Substitutions in a nanobody against a CarD family transcriptional regulator

The target is a CarD family transcriptional regulator from Bacillota: MFKVGELIIYSAHGICQIDDICEKTYNGITKKYYVLHPLDNLKLSISTPVNNKAVNMLELLDRNEAKILLNSFHSPGIEWIENNKERTKVYSDIINSGNRKELSKVVNTLLRKKVELELDNKKLLDQDLKLLISVQNILYRELAYSLNTSFESIMEEISNSVHAEVSATV

The starting binder is a 116-residue nanobody: QLQLVESGGGLVQAGGSMRLSCAASGTFEKISIGWHRQAPGKQRELVAKIAEDAEIYDDSVKGRFTISRDNTKNTVYLQMNSLKVEDTAVYYCAAEYGWIWAGPYWGQGTQVTVSS

The two are predicted to dock like this:
Amino acid sequence: MFKVGELIIYSAHGICQIDDICEKTYNGITKKYYVLHPLDNLKLSISTPVNNKAVNMLELLDRNEAKILLNSFHSPGIEWIENNKERTKVYSDIINSGNRKELSKVVNTLLRKKVELELDNKKLLDQDLKLLISVQNILYRELAYSLNTSFESIMEEISNSVHAEVSATV
Amino acid sequence: QLQLVESGGGLVQAGGSMRLSCAASGTFEKISIGWHRQAPGKQRELVAKIAEDAEIYDDSVKGRFTISRDNTKNTVYLQMNSLKVEDTAVYYCAAEYGWIWAGPYWGQGTQVTVSS
Repeated sequence: MFKVGELIIYSAHGICQIDDICEKTYNGITKKYYVLHPLDNLKLSISTPVNNKAVNMLELLDRNEAKILLNSFHSPGIEWIENNKERTKVYSDIINSGNRKELSKVVNTLLRKKVELELDNKKLLDQDLKLLISVQNILYRELAYSLNTSFESIMEEISNSVHAEVSATV
Repeated sequence: QLQLVESGGGLVQAGGSMRLSCAASGTFEKISIGWHRQAPGKQRELVAKIAEDAEIYDDSVKGRFTISRDNTKNTVYLQMNSLKVEDTAVYYCAAEYGWIWAGPYWGQGTQVTVSS
């Protein structure tokens, strides 16, 4: 049960703050609702049932969890799937799970492939790049918040880790 | 592929009402459908979105606009009341799939013009 003032990850809207917990009655049934807003768009007001199972509401990573996740970019990612349709489905399912440990492995894998392709003057497919950007925009902002640093610092550190590891695989 | 068709736009006097409709063809699990608008010289911005029982509104329209859905018709409605000149924009229906997957998928847009 989240409290007023608490920050959480809410679906694709990223970090949101709980503004209120209120009751709403529909068809004679009274339920509790969270009222929340995204930190990156203060003009939005979101109302969602407290037990809405169709939407991921997650506690933010604590500092230690965030450090572990950040350091994981020095380790290998997951297996590269050669078939692009299968890859999109598998990686999208992982991303939609909300498991940050698994999300970071997908980002790691896509970044490593991106760096490898750039060395050959090639680019990621558009669908792979879209997956990468969408996950980066949410995960890196959470890491930045949990580690009390900037999005740009997180991006730079992860980029440096991935470039070092790709260079070391010669 | 998901397709979105908007209808219901037009010209209306300030203080009036208008209802926009967005019919979706095709099916995706865990989709959210909403409305964005783009006023002349401005960037496209979210107006309202509905996903399951959750509703999202921009503060400028909260209390005046109501988003709703009819799952039997795969249609989302935007009831716009107490319209103001500043609500003038092209309104786009948009659908998003999953937590952070691809999207939004855009409709063609419908013009809403509010005259004083």

Numbering is sequential along each chain, with no antibody scheme. The site combines a target strand with nearby loops and helices. Binder Glu55, Tyr57 and Asp59, in CDR2 and the adjoining framework, pair backbone to backbone with target Ser47, Ser45 and Lys43, while binder Ile56 rests against target His13, Leu44 and Ile46. In the binder's CDR3, Trp99, Ile100 and Trp101 cover the area around target Ser11, Ala12, Ser92, Ile95 and Asn96. All structures and binding effects here are computed rather than measured, and may be mistaken.

According to the prediction, the W99F mutant binds about as well as the starting design, which is kept. The smaller CDR3 ring gives up target Ile9 and Ile95 and picks up Ala12. It still touches target Ser11 and Asn96 and keeps the backbone hydrogen bond to the latter, which may be why little changes.

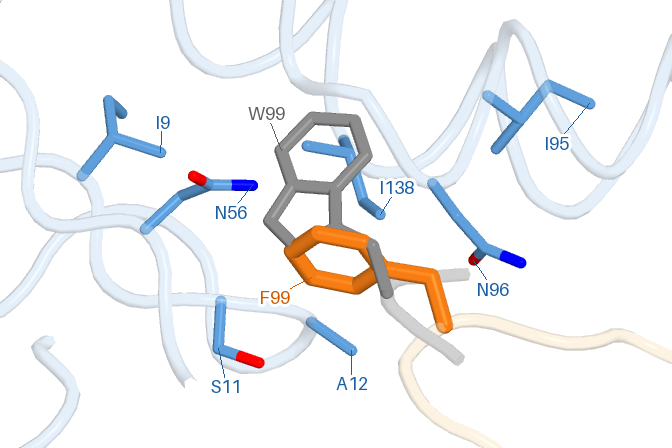
W99F near target Ile9, Ser11, Ala12, Ile95 and Asn96, with the old side chain gray, the new one orange and target residues blue. Here and below, any dashes link polar atoms that lie close in one sampled model; the description keeps to bonds found in a majority of the models.

The D53V/E55H/I56Y/W99M mutant is predicted to form a far weaker complex than the starting design. It cannot be placed reliably on the target, so its contacts are unknown. Tyrosine may be too bulky for the space binder Ile56 fills beside target His13, Leu44 and Ile46, but the other substitutions could also contribute.

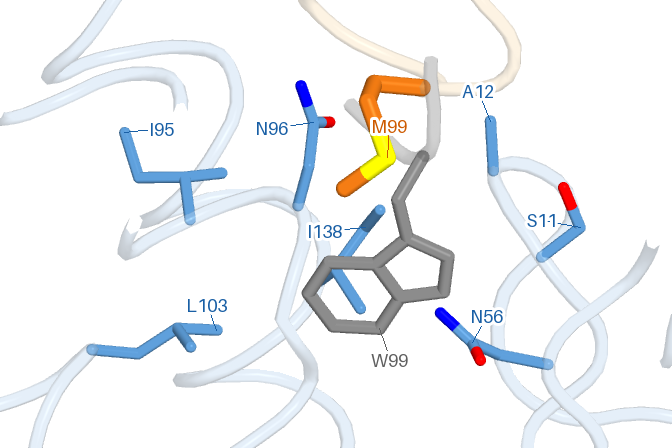
W99M, overlaid on the earlier pose, near target Ser11, Ala12, Ile95 and Asn96.

D53L/Y57H/D58L/W101L leaves predicted binding about as it is, so the starting design stays. Binder Leu53 still meets target Pro49, and binder His57 keeps the pairing with target Ser45, a backbone bond that needs no particular side chain. Binder Leu58 settles against target Lys43, while binder Leu101 loses the tryptophan's contact with target Ser92. Small gains and losses may cancel.

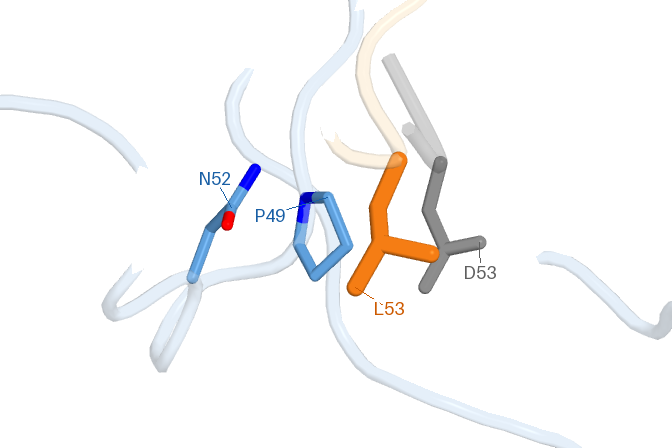
D53L beside target Pro49 and Asn52.

For predicted binding, G98F is beneficial, and this mutant becomes the best design so far. Binder Gly98 only grazes target Asn96, whereas the phenyl ring reaches target Ala54, plausibly burying more nonpolar surface. The rest of CDR3 adjusts too. Binder Ile100 gains a backbone hydrogen bond to target Ser92, binder Trp101 gains contact with target Ile95 and a hydrogen bond to Asn96, and binder Trp99 leaves target Ser11.

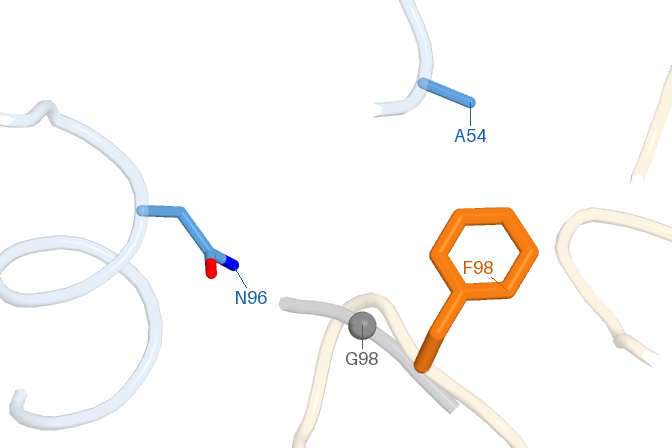
G98F with target Ala54 and Asn96.

With D53S/I56L/D58A/G103A, modelled binding ends up far worse than for the G98F design, and no dependable pose emerges. The mutant removes the charges behind two salt bridges, binder Asp53 to target Lys31 and binder Asp58 to target Lys43. It also changes the branching at binder position 56 and adds a methyl to Gly103, whose backbone bonds to target Lys130. Any of these could matter.

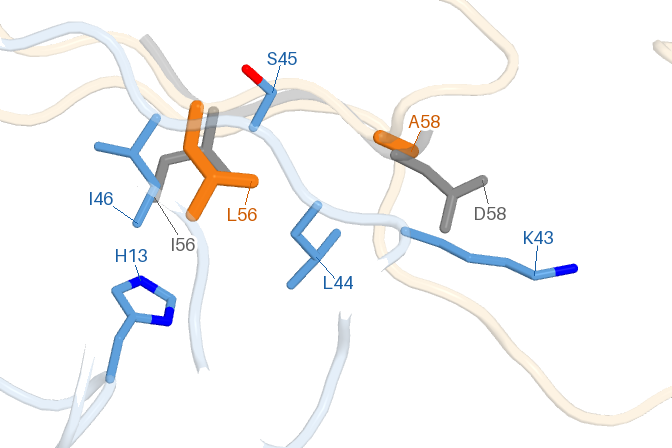
I56L and D58A with target His13, Lys43, Leu44, Ser45 and Ile46.

W99F, now made on the G98F design, is predicted to bind worse than that design. Binder Phe99 keeps the backbone hydrogen bond to target Asn96, lies against that residue and adds a backbone bond to target Ser92, while binder Gly103 loses its bond to target Lys130. These contacts do not clearly explain the decline. A substitution that is neutral in one loop can evidently carry a cost once its neighbor changes.

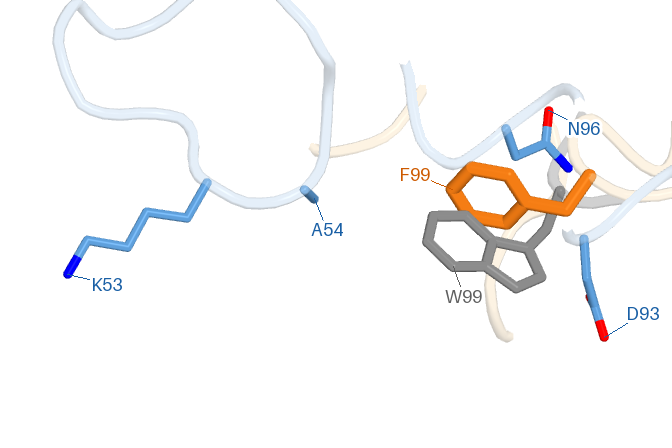
W99F with target Lys53, Ala54, Asp93 and Asn96.

The computed complex with D53M/E55A/I56M/W101Y is far less tight than with the G98F design, and its geometry is uncertain. Methionine cannot replace the salt bridge from binder Asp53 to target Lys31, and may be too long and flexible for binder position 56. Tyrosine may also cover less than binder Trp101, which spans target Ala12, Ser92, Ile95, Leu131, Ser134 and Ile138. The effects cannot be separated.

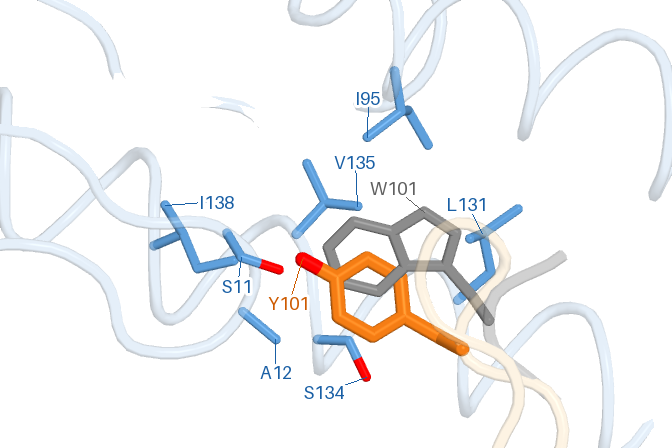
W101Y, overlaid on the earlier pose, among target Ala12, Ile95, Leu131, Ser134 and Ile138.

E55W strengthens predicted binding and is carried forward with G98F. Binder Glu55 offers only its backbone pairing with target Ser47. Tryptophan keeps that bond and lays its broad ring against target Lys24, Tyr26, Tyr33 and Ser47, where two aromatic rings and a lysine's hydrocarbon stem likely suit it. Binder Ile50 and Asp53 also come to touch target Tyr26, and the aspartate gains a backbone hydrogen bond to target Tyr33. This apparently outweighs the loss of CDR3 contacts with target Lys130 and Leu131.

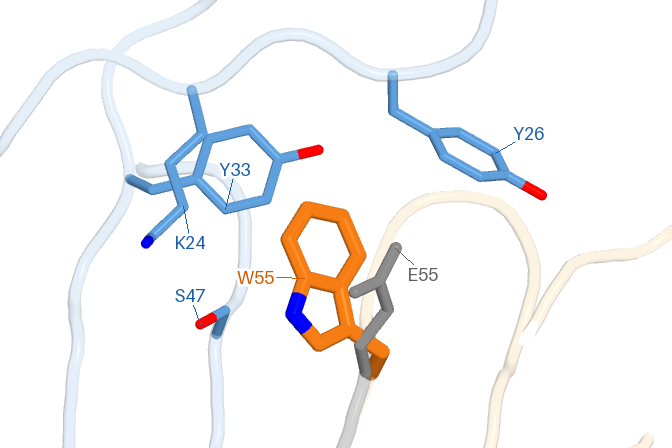
E55W with target Lys24, Tyr26, Tyr33 and Ser47.

E52G/W55T/I100N/W101S is strongly detrimental to predicted binding, relative to the E55W/G98F design. Binder Thr55 keeps the backbone pairing but loses the ring's contacts, and its neighbors let go of target Tyr26 and Tyr33. Binder Ser101 gives up the tryptophan's hold on target Ala12, Ser134 and Ile138, although binder Trp99 takes over the last. Binder positions 52 and 100 make little contact before or after. Weakening both loops together may explain the large drop.

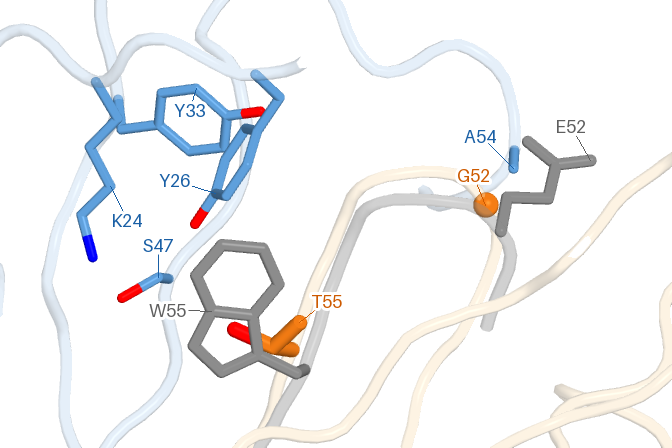
W55T and E52G with target Lys24, Tyr26, Tyr33, Ser47 and Ala54.

As for A51Y/I56V/F98E/W99F, the binder is expected to bind better, and all four substitutions enter the best design so far. Binder Ala51 has no lasting contact, but Tyr51 covers target Ala54 and Val55, the nonpolar spot that binder Phe98 vacates. Binder Glu98 instead hydrogen bonds to target Ser11 through both backbone and side chain. Binder Val56 keeps target Leu44 and Ile46 while losing His13, and binder Phe99 stays against target Asn96. Adding polar bonds while keeping the nonpolar spot covered may account for the gain, though no one substitution can be credited.

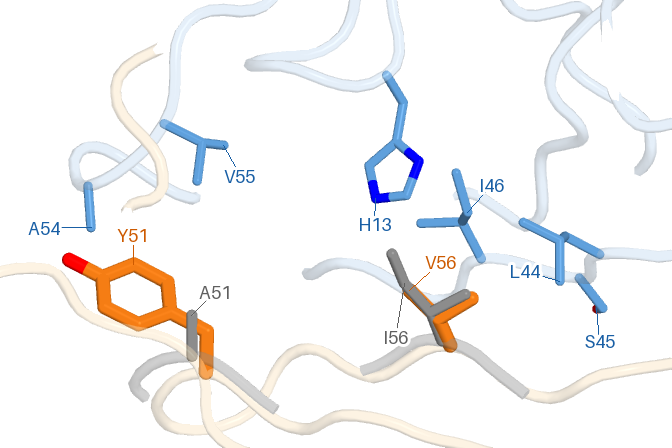
I56V and A51Y with target His13, Leu44, Ile46, Ala54 and Val55.

The prediction has D53G/V56P/F99V/I100P binding far worse than the best design so far, with no settled position on the target. Proline lacks an amide hydrogen and restricts the backbone. It could therefore distort the paired strand at binder position 56 and disturb the backbone bond from binder Ile100 to target Ser134. Binder Gly53 also cannot form the salt bridge to target Lys31.

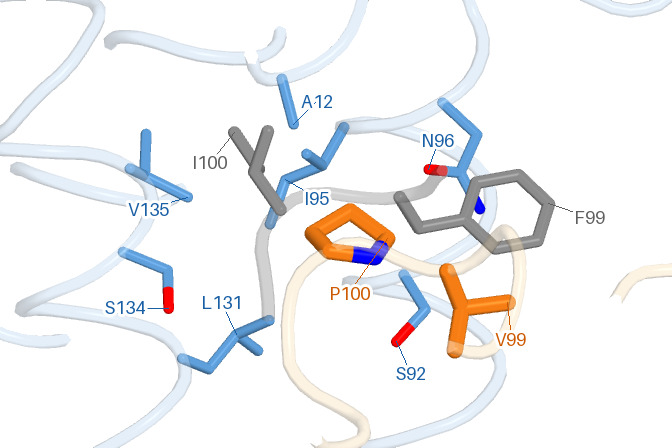
I100P and F99V, overlaid on the earlier pose, near target Ala12, Asn96 and Ser134.

The modelled complex with Y51L/W55T/I100N/W101L is about as tight as with the best design so far, which is retained. Binder Leu51 holds target Ala54 but not Val55, binder Thr55 loses the aromatic patch, and binder Asn100 and Leu101 make little contact. In return, binder Glu52 meets target Ala54 and binder Phe99 reaches target Ala12 and Ile95. These gains only partly explain the tolerance, but the result shows that W55T and I100N need not cause a large loss in every setting.

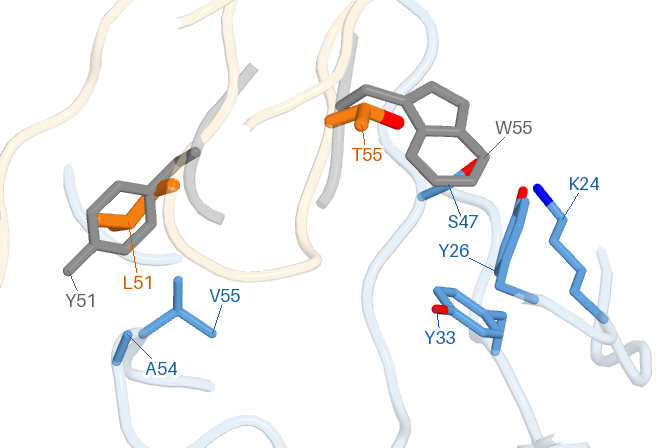
W55T and Y51L with target Lys24, Tyr26, Tyr33, Ser47, Ala54 and Val55.

A102V leaves computed binding essentially unchanged and is not adopted. Binder Ala102 has no stable contact, and valine merely brushes target Gln127, so this CDR3 position seems to lie at the edge of the interface.

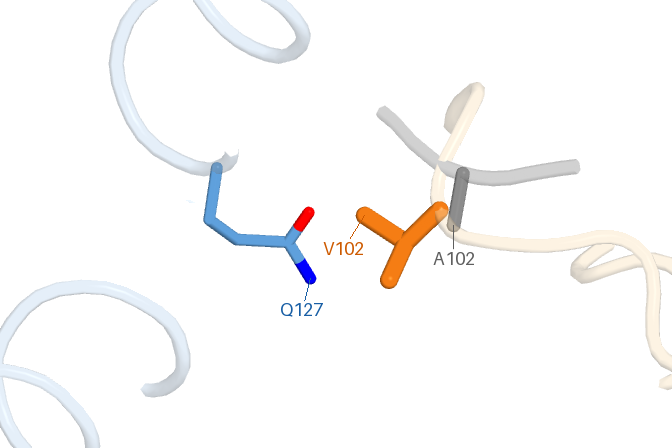
A102V beside target Gln127.

For predicted binding, I50E/Y51T/F99S/A102L is detrimental. Binder Glu50 trades nonpolar contact with target Tyr26 for a hydrogen bond, and binder Arg69 loses its backbone bond to the same tyrosine. Binder Thr51 uncovers target Ala54 and Val55, binder Ser99 hardly reaches target Asn96, and binder Leu102 finds no partner. Lost packing at several places is a likely cause.

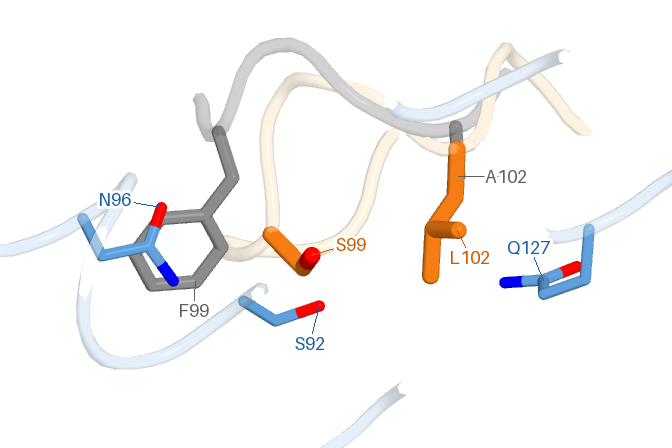
F99S and A102L with target Ser92, Asn96 and Gln127.

With W101F, the binder ends up with about the same predicted affinity, and tryptophan stays. Binder Trp101 lies against target Thr88, Ser92 and Leu131, whereas phenylalanine makes no persistent contact. That helix contact therefore seems to add little in this design.

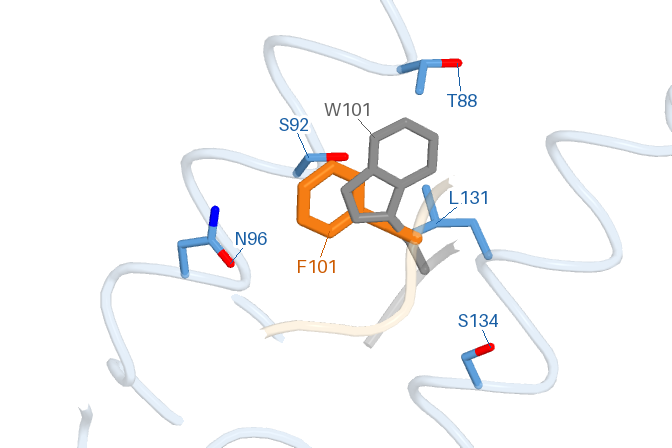
W101F with target Thr88, Ser92, Asn96, Leu131 and Ser134.

According to the prediction, P104E binds much like the best design so far, so it is not kept. Neither proline nor glutamate engages the target consistently from this CDR3 position, which probably explains the indifference.

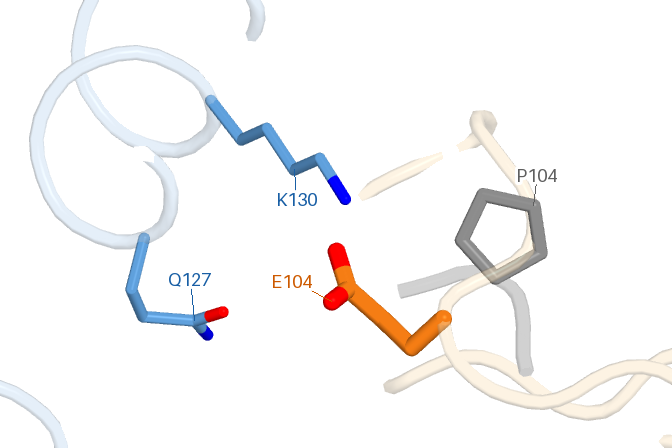
P104E, with the earlier binder overlaid on the new pose, near target Gln127 and Lys130.

The complex with A54L/Y57N/D58W/E98T is predicted to be far weaker than with the best design so far, and has no trustworthy pose. Binder Ala54 sits against target Thr48, where leucine may not fit. The mutant also removes the salt bridge from binder Asp58 to target Lys43 and replaces the glutamate that bonds to target Ser11. Which change matters most is unresolved.

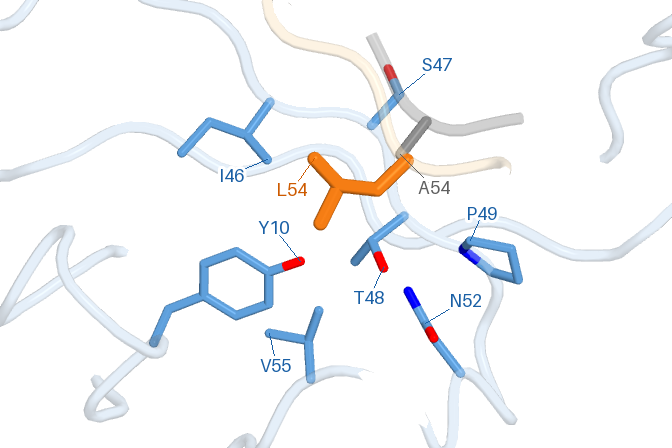
A54L among target Tyr10, Ile46, Ser47, Thr48 and Pro49.

The best design overall is A51Y/E55W/I56V/G98E/W99F, predicted to bind far better than the start and modelled with a confident interface: QLQLVESGGGLVQAGGSMRLSCAASGTFEKISIGWHRQAPGKQRELVAKIYEDAWVYDDSVKGRFTISRDNTKNTVYLQMNSLKVEDTAVYYCAAEYEFIWAGPYWGQGTQVTVSS

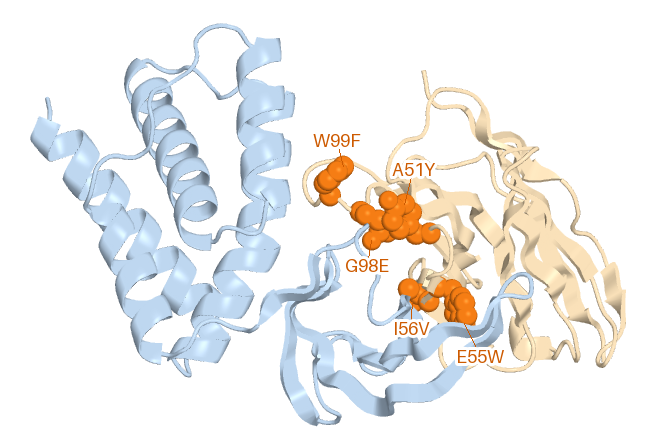
The final complex, with the target pale blue, the binder pale orange and side chains that differ from the start as orange spheres.

The predictions favor a binder that pairs its backbone at positions 55, 57 and 59 with target Ser47, Ser45 and Lys43. Along this stretch they favor a β-branched hydrophobic residue, isoleucine or valine, at binder position 56, and tryptophan at 55 to cover target Tyr26 and Tyr33. The tryptophan helps as a single substitution, although one combination manages without it. The best design also keeps a small Ala54, and its Asp53 and Asp58 face target Lys31 and Lys43, though leucine is tolerated at both acidic positions in one early mutant.

Beyond the strand, the predictions favor an aromatic or other nonpolar side chain over target Ala54, supplied from binder position 51 or 98. With binder Tyr51 in that role, Glu98 can bond to target Ser11. Every well-performing design has an aromatic residue at binder position 99, while 101, 102 and 104 accept the single substitutions tried.

The changes to avoid are tyrosine, leucine, methionine or proline at binder position 56, bulk at 54, and small polar replacements for the large side chains of both loops at once. Each appears only in combined mutants, and every unfavorable one at position 56 also changes binder Asp53, so these cautions remain inferences.